A tryptophan on a strand marks one side of this site on a Rhodococcus epoxide hydrolase, with a run of largely nonpolar helix residues nearby. The binder is a 63-residue minibinder with two helices. Every structure and every effect on binding described here is computed, not measured.

Target: MTETQQATETVVNLFDALRSRDTERAMSLLDDDIVWHNVGLPKVRGRSNVGRFMATLAEPAFGFDVIVHNIAADGDVVLTERTDALIWRRLRIEFWVCGTFELRDGKVAVWRDYFDNVDFLKGAVRGAFRAVVGRWPL

Starting binder: ESEKLSLKELIKAAKALIKFLKDAMKDGGGSPDSKFVFSMVIKILEQVLEELEEEEEEEEEEQ

Here is the predicted structure of the unmutated complex.
């Protein structure tokens, strides 16, 4: 239970750091040899390389959001069902994703996401449409 | 609404989004590293475009 709670908390803390644009905190939760893998795309290897993506999402014009629908741990493996959002200015691309996290010594060593490419396209189309017809909240 | 898009309309949308994001990558005000985020999204869209074009080709051959 404590190991399971710690594994789940680490993943939630990673999402909170990304959502908050806190790149230093996000990177502190990564194993040096992390593998970030969106299945179907090339793997991104190493904390430095993954950190460059995370730092970009922390730039003012960018953003990341996530709603965790379900999360469960089996030892050092954490399974998630989420809706992620990739944000650039008014463009918000929302997509449904299931992802697996493998922890090593309390750090994320594998982040492997699965999502449907057509669903991602439909989310991107919806995001683009809303960016054109929606108003910026002020 | 997006579920009602034809295969040809989805292909057109993918091409338009890819072009838009490539232009934004060149003209956008982000850091040099911002290309990694744009490139990731573009690559996803390029893969879905490839899948859709294969499906369109198969449909045309069956007709």
């Amino acid at each position: 239970m404590t190991e399971t709670q710690q594994a789940t908390e680490t993943v939630v803390n990673l999402f909170d750091a990304l959502r908050s644009r806190d790149t230093e905190r996000a990177m502190s939760l990564l194993d040096d040899d992390i593998v970030w893998h969106n299945v179907g795309l090339p793997k991104v290897r190493g904390r430095s390389n993954v950190g460059r993506f995370m730092a970009t999402l922390a730039e003012p014009a960018f953003g990341f959001d996530v709603i965790v629908h379900n999360i469960a741990a089996d030892g050092d493996v954490v399974l998630t069902e989420r809706t992620d959002a990739l944000i650039w200015r008014r463009l918000r691309i929302e997509f449904w994703v299931c992802g697996t996290f493998e922890l090593r010594d309390g750090k994320v060593a594998v982040w492997r996401d699965y999502f449907d490419n057509v669903d991602f396209l439909k989310g991107a189309v919806r995001g683009a449409f809303r960016a054109v017809v929606g108003r910026w909240p002020l | 609404e997006s579920e009602k898009l034809s295969l040809k309309e989805l292909i057109k949308a993918a091409k338009a989004l890819i072009k838009f994001l490539k232009d934004a990558m060149k003209d956008g005000g982000g850091s040099p590293d911002s290309k990694f985020v744009f490139s990731m999204v573009i690559k996803i869209l390029e893969q879905v475009l490839e899948e859709l074009e294969e499906e369109e080709e198969e449909e045309e051959e069956e007709q």

That tryptophan is the target's W88, and the binder meets it with F20 and A24 from helix 1 and F38 from helix 2. The rest of helix 1 lies along the target's L121, A124 and V125, while helix 2 runs from the target's R52 and F53 across to F120 and V118. Each variant makes replacements in the incumbent, the best binder so far.

## Variant 1: G28→V

Following G28→V, the binder is predicted to bind more weakly. G28, in the loop between the helices, only grazes the target's R89. Valine rests against W88 instead, but the binder loses a hydrogen bond from S31 to the target's E59, plus contacts from M40 and K43. A branched residue may restrict a turn that glycine makes easily.

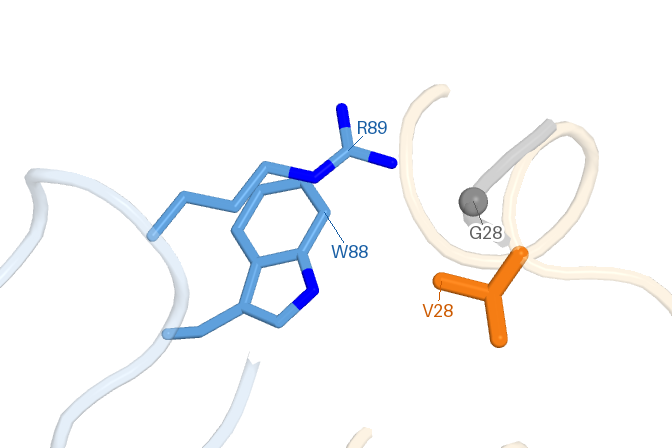
G28→V near the target's W88 and R89, with the old side chain gray, the new one orange and target residues blue. Throughout, dashed lines are the polar contacts of just the one model drawn; the discussion ignores those that don't recur across predictions.

## Variant 2: S2→F/L10→K/K43→F

When S2→F/L10→K/K43→F is introduced, predicted binding weakens. Near the binder's N-terminus, F2 reaches the target's L121, K122 and V125, and E3 gains a salt bridge to K122. However, K10 hardly reaches L121, which leucine covered, and F43 keeps the target's L41 but not P42. The binder's Q47 also loses its hydrogen bond to the G40 backbone. No single replacement can be blamed.

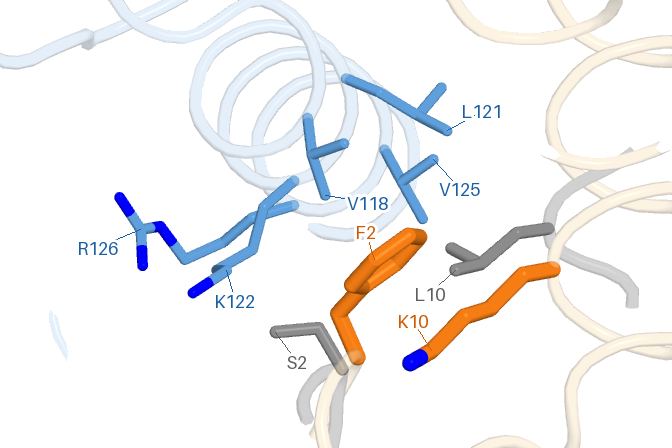
S2→F and L10→K beside the target's L121, K122, V125 and R126.

## Variant 3: F38→M

In the F38→M variant, the modelled interaction is much weaker. F38 sits against two target aromatics, F62 and W88; with methionine, the binder cannot be placed reliably. A flat, rigid ring probably fills this space in a way a flexible chain cannot.

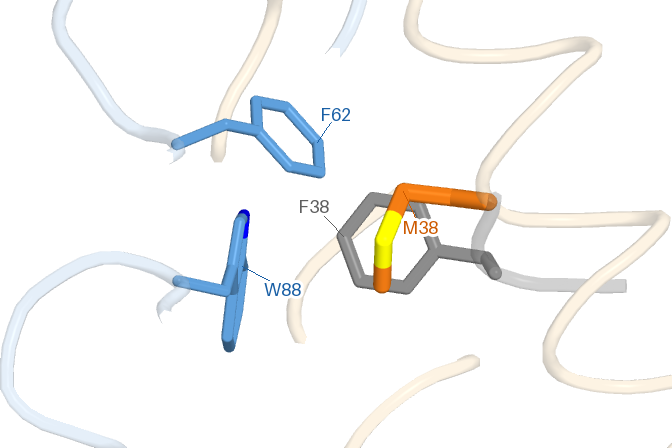
F38→M with the target's F62 and W88.

## Variant 4: S34→T

Following S34→T, weaker binding is expected. Either residue, early in helix 2, touches the target's F62, but with threonine the binder's S31 loses a hydrogen bond to E59. The extra methyl group may nudge the adjoining loop out of position.

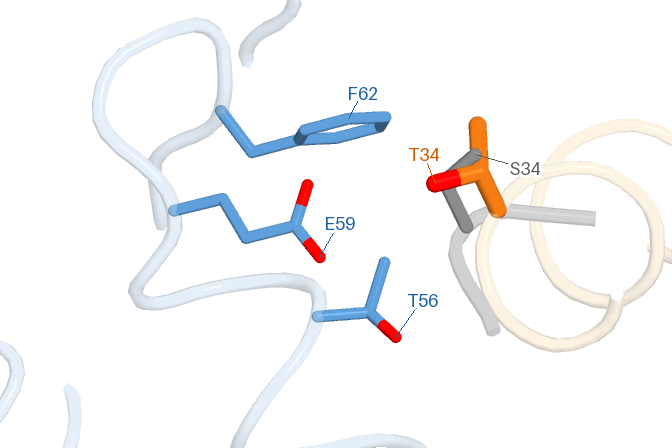
S34→T near the target's T56, E59 and F62.

## Variant 5: G30→E

G30→E leaves predicted binding essentially unchanged. The loop glycine only brushes the target's E59 and F62, whereas glutamate lies against A61 and F62 and forms a salt bridge with R89. The cost of desolvating the charges may cancel that gain. The starting binder remains the incumbent.

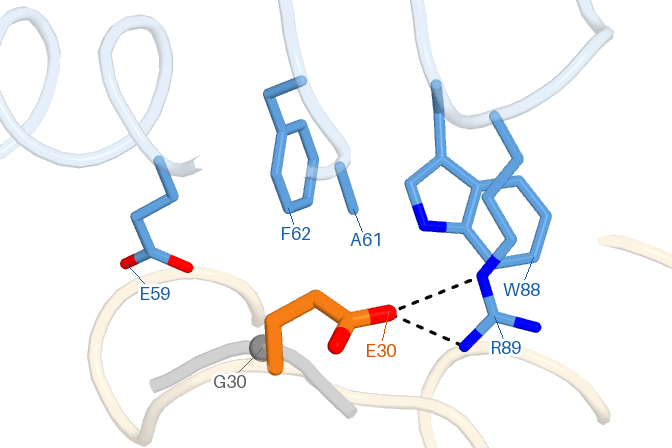
G30→E among the target's E59, A61, F62 and R89.

## Variant 6: I44→S

In the I44→S variant, the computed interaction weakens sharply. I44, midway along helix 2, fills a nonpolar patch made of the target's L41, F115 and F120. Serine reaches only L41, and the binder's M40 comes away from W36. A small polar residue likely leaves both phenylalanines poorly covered.

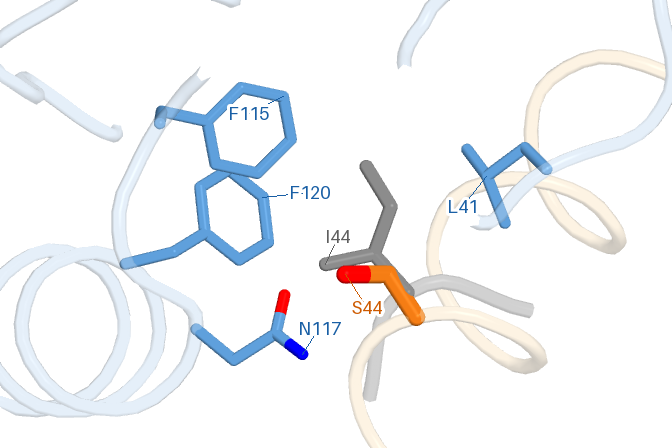
I44→S facing the target's L41, F115 and F120.

## Variant 7: A24→F

Following A24→F, the binder is predicted to bind far more weakly. Alanine's methyl group sits directly against the target's W88, and phenylalanine yields no dependable bound structure. Helix 1 seems to pass too close to the tryptophan to admit another ring here.

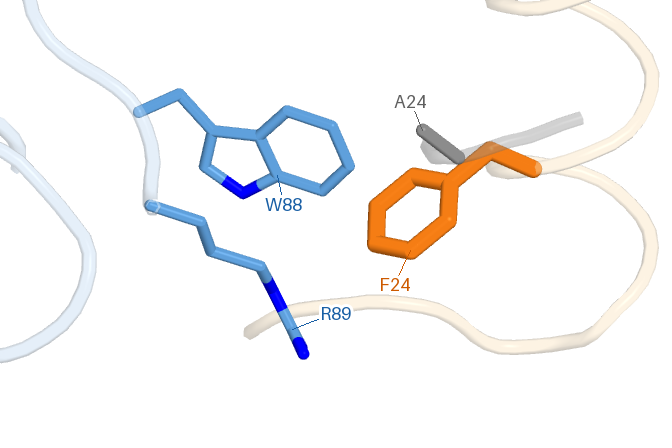
A24→F beside the target's W88 and R89.

## Variant 8: S2→E

With S2→E, modelled binding stays about the same. Serine makes only glancing contact with the target's K122 and R126. Glutamate could in principle pair with either, but it settles on no partner, perhaps because the terminus is mobile. It is not carried forward.

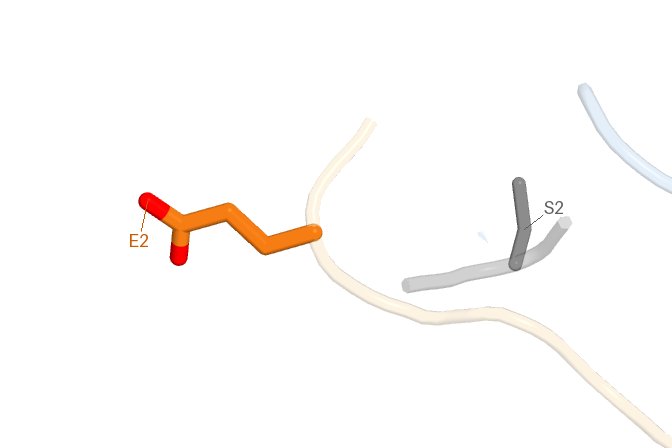
S2→E with the old binder laid onto the new pose and no target residue close enough to draw.

## Variant 9: E3→Q/L10→K/L17→K

In the E3→Q/L10→K/L17→K variant, the predicted interaction is greatly weakened, and no clear binding arrangement emerges. The binder's E3 had no lasting contact, but L10 covered the target's L121, and L17 covered A124 and V125. Putting two charges on the nonpolar face of helix 1 is a plausible cause, though the three effects cannot be separated.

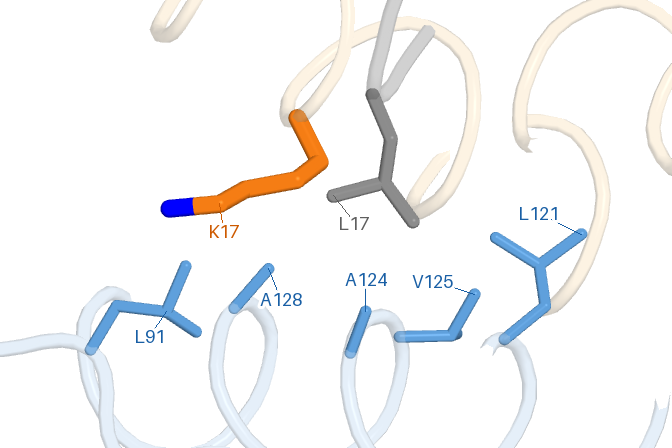
L17→K near the target's L121, A124, V125 and A128.

## Variant 10: L17→Y/A24→W/F36→E

Following L17→Y/A24→W/F36→E, binding is expected to be far weaker, with the complex too uncertain to read contacts from. The original residues met the target at A124 and V125, at W88, and at R52 and F53, respectively. Tryptophan at 24 may repeat the crowding suspected for phenylalanine, but the other two replacements could matter as much.

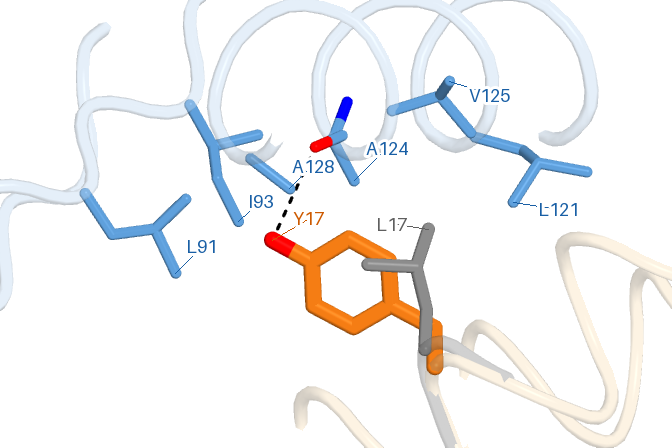
L17→Y among the target's L91, I93, A124 and V125.

## Variant 11: F36→M

When F36→M is introduced, predicted binding improves. Methionine lies against the target's R52 and F53 just as phenylalanine did, so the contacts alone do not explain the gain. A flexible nonpolar chain may fit better along the arginine stem and the neighbouring ring. This becomes the incumbent.

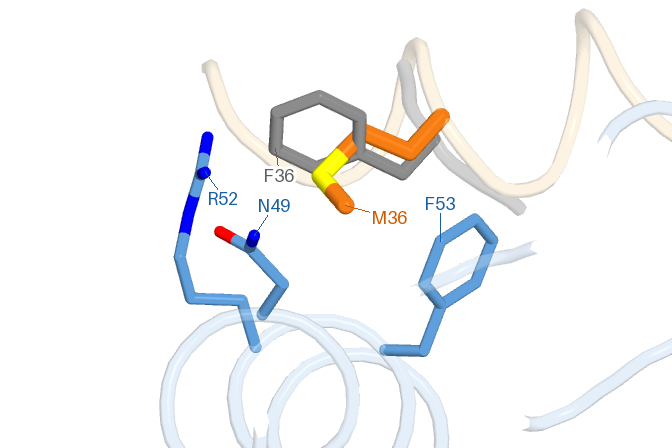
F36→M beside the target's N49, R52 and F53.

## Variant 12: V37→T

In the V37→T variant, the modelled interaction is much weaker. In the incumbent, V37 nestles against the target's F53, T56 and L57; threonine only skims the first two. The side chains are almost the same shape, which points to polarity: a hydroxyl is probably costly where a methyl group was buried.

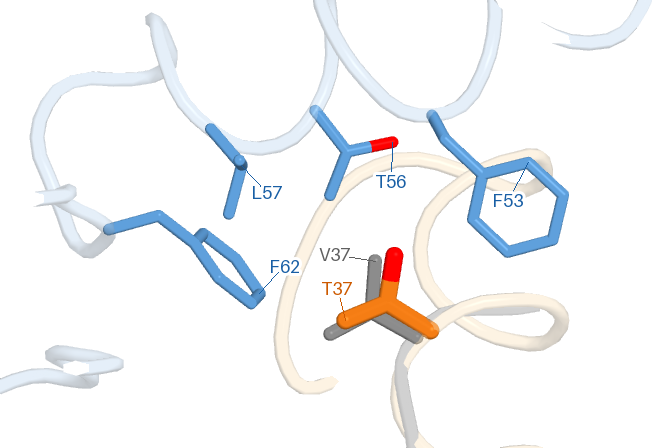
V37→T against the target's F53, T56 and L57.

## Variant 13: L17→W

Following L17→W, computed binding falls steeply. Leucine touches the target's A124 and V125. Tryptophan keeps A124 and extends to L91, I93 and A128, while the binder's L5 picks up V125. The wider reach does not explain the loss, though the bulky ring may keep helix 1 from seating properly.

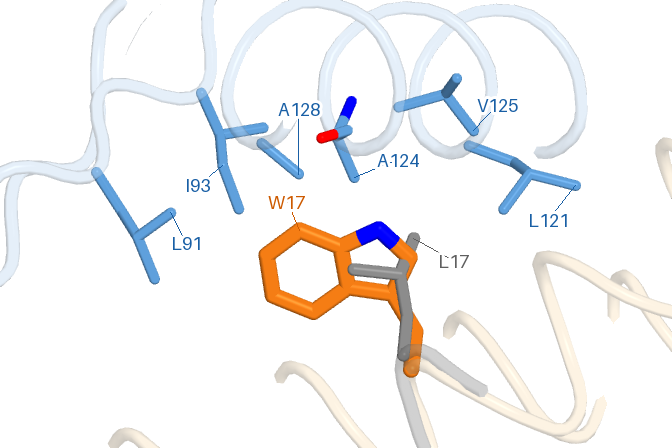
L17→W among the target's L91, I93, A124, V125 and A128.

## Variant 14: A14→K

A14→K greatly weakens predicted binding. Both residues contact the target's L121 from helix 1, so no lost partner accounts for it. Lysine presumably brings length and charge into a tight nonpolar spot, not far from the target's own positive K122.

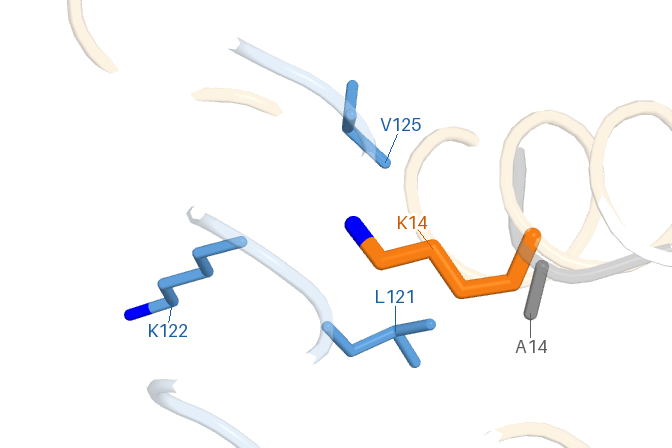
A14→K near the target's L121, K122 and V125.

## Variant 15: S2→V

In the S2→V variant, the predicted interaction is strengthened. The incumbent's serine only brushes the target's K122, V125 and R126, while valine sits firmly against all three. Long basic side chains have nonpolar stems, and these apparently suit a compact hydrophobic residue better than they suited glutamate. V2 joins M36 in the incumbent.

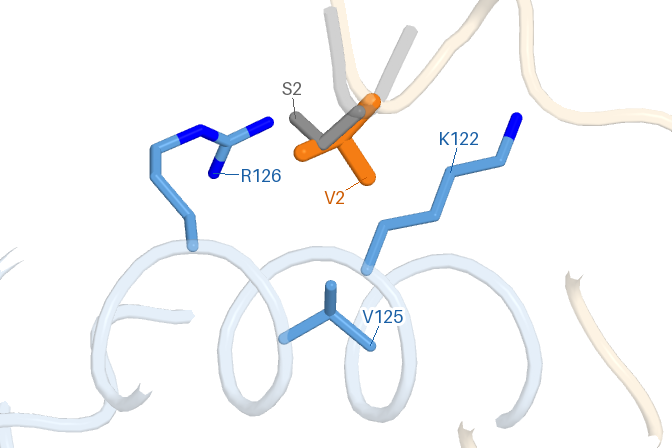
S2→V with the target's K122, V125 and R126.

## Variant 16: A24→L

Following A24→L, the binder is expected to bind more weakly. Leucine still touches the target's W88, and the binder's V37 gains F62, but S31 loses its backbone hydrogen bond to E59. The penalty is milder than with phenylalanine, consistent with a narrow gap where extra bulk displaces the nearby loop.

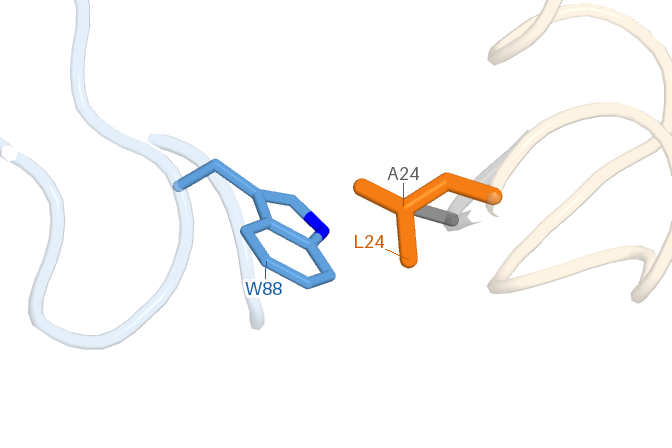
A24→L against the target's W88.

## Variant 17: K43→G/V48→A/E58→A

When K43→G/V48→A/E58→A is introduced, modelled binding improves. All three lie in helix 2. G43 gives up lysine's contact with the target's L41, A48 keeps valine's partners N117, V118 and L121, and position 58 has no stable contact either way. Elsewhere, the binder's V2 and L5 gain F129, and L10 gains V125. Smaller side chains may let the binder settle differently, but none can be credited alone. All three enter the incumbent.

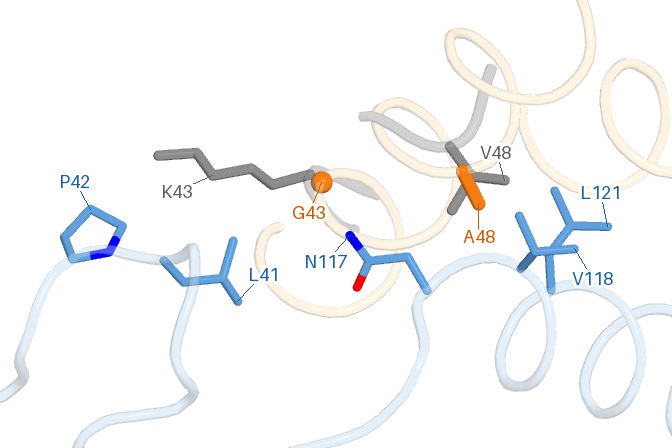
V48→A and K43→G near the target's L41, P42, N117, V118 and L121.

## Variant 18: L52→F

In the L52→F variant, the computed interaction is weakened. Both residues, late in helix 2, meet the target's V118 and L121. The binder's L49 gains L121, and E51 trades its V118 contact for a hydrogen bond to N117, but V2 and L5 both let go of F129. The larger ring may shift the binder at the expense of its N-terminus.

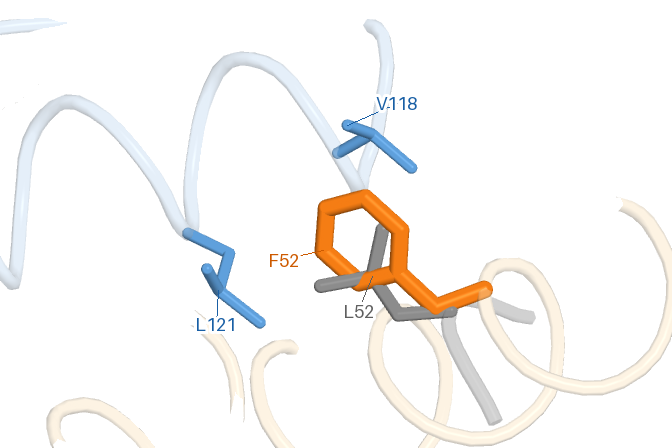
L52→F beside the target's V118 and L121.

## Variant 19: F20→M/F38→M/L45→K

Following F20→M/F38→M/L45→K, predicted binding is far weaker. M20 loses the target's W88, while M38 keeps F62 and W88. K45 retains leucine's F120 and L121 and adds A124, placing a charge among nonpolar residues. The binder's L17 and L21 gain contacts, but L10 and A13 lose theirs, and G29 loses its backbone hydrogen bond to W88. F38→M was already very damaging alone in the starting binder, so the share of the other two is unknown.

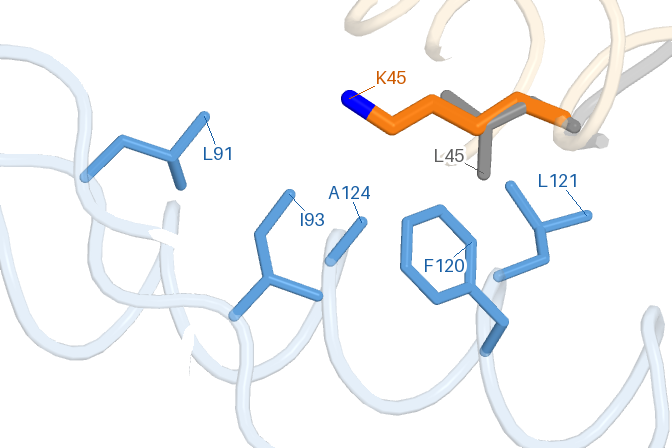
L45→K among the target's F120, L121 and A124.

## What the target wants

The best design is variant 17, carrying S2→V/F36→M/K43→G/V48→A/E58→A. Its modelled interface is confident, and it is predicted to bind far better than the starting binder.

Final binder: EVEKLSLKELIKAAKALIKFLKDAMKDGGGSPDSKMVFSMVIGILEQALEELEEEEEAEEEEQ

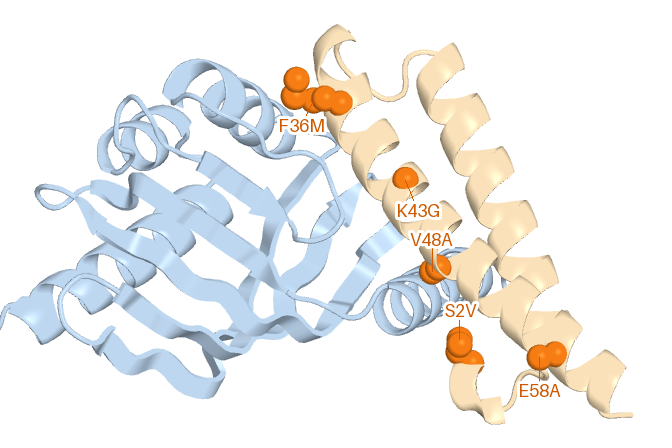
The final complex, with the target pale blue, the binder pale orange and side chains that differ from the start as orange spheres.

The predictions favor a closely fitted, mostly nonpolar face. Around the target's W88 and F62, they favor an aromatic F38 and small residues at binder positions 24 and 34, with glycine at 28 in the loop. F20 also contacts W88, though it is never replaced alone. Along helix 2, they favor flexible M36 against the target's R52 and F53, nonpolar V37 against F53 and T56, and I44 filling the patch at L41, F115 and F120.

Against the target helix running from V118 to F129, the predictions favor modest aliphatic side chains: the binder's V2, A14, L17 and L52. L10, L45 and A48 fit that pattern, with evidence only from combined replacements. Polar contacts sit at the rim, including the binder's S31 with E59, D33 with R52, and Q47 with G40 and N117.

What the predictions disfavor is a hydroxyl at binder position 37 or 44, lysine at 14, loss of the ring at 38, and added bulk at 17, 24 or 52. An extra salt bridge or a side chain that reaches more of the target is not, by itself, enough to improve predicted binding.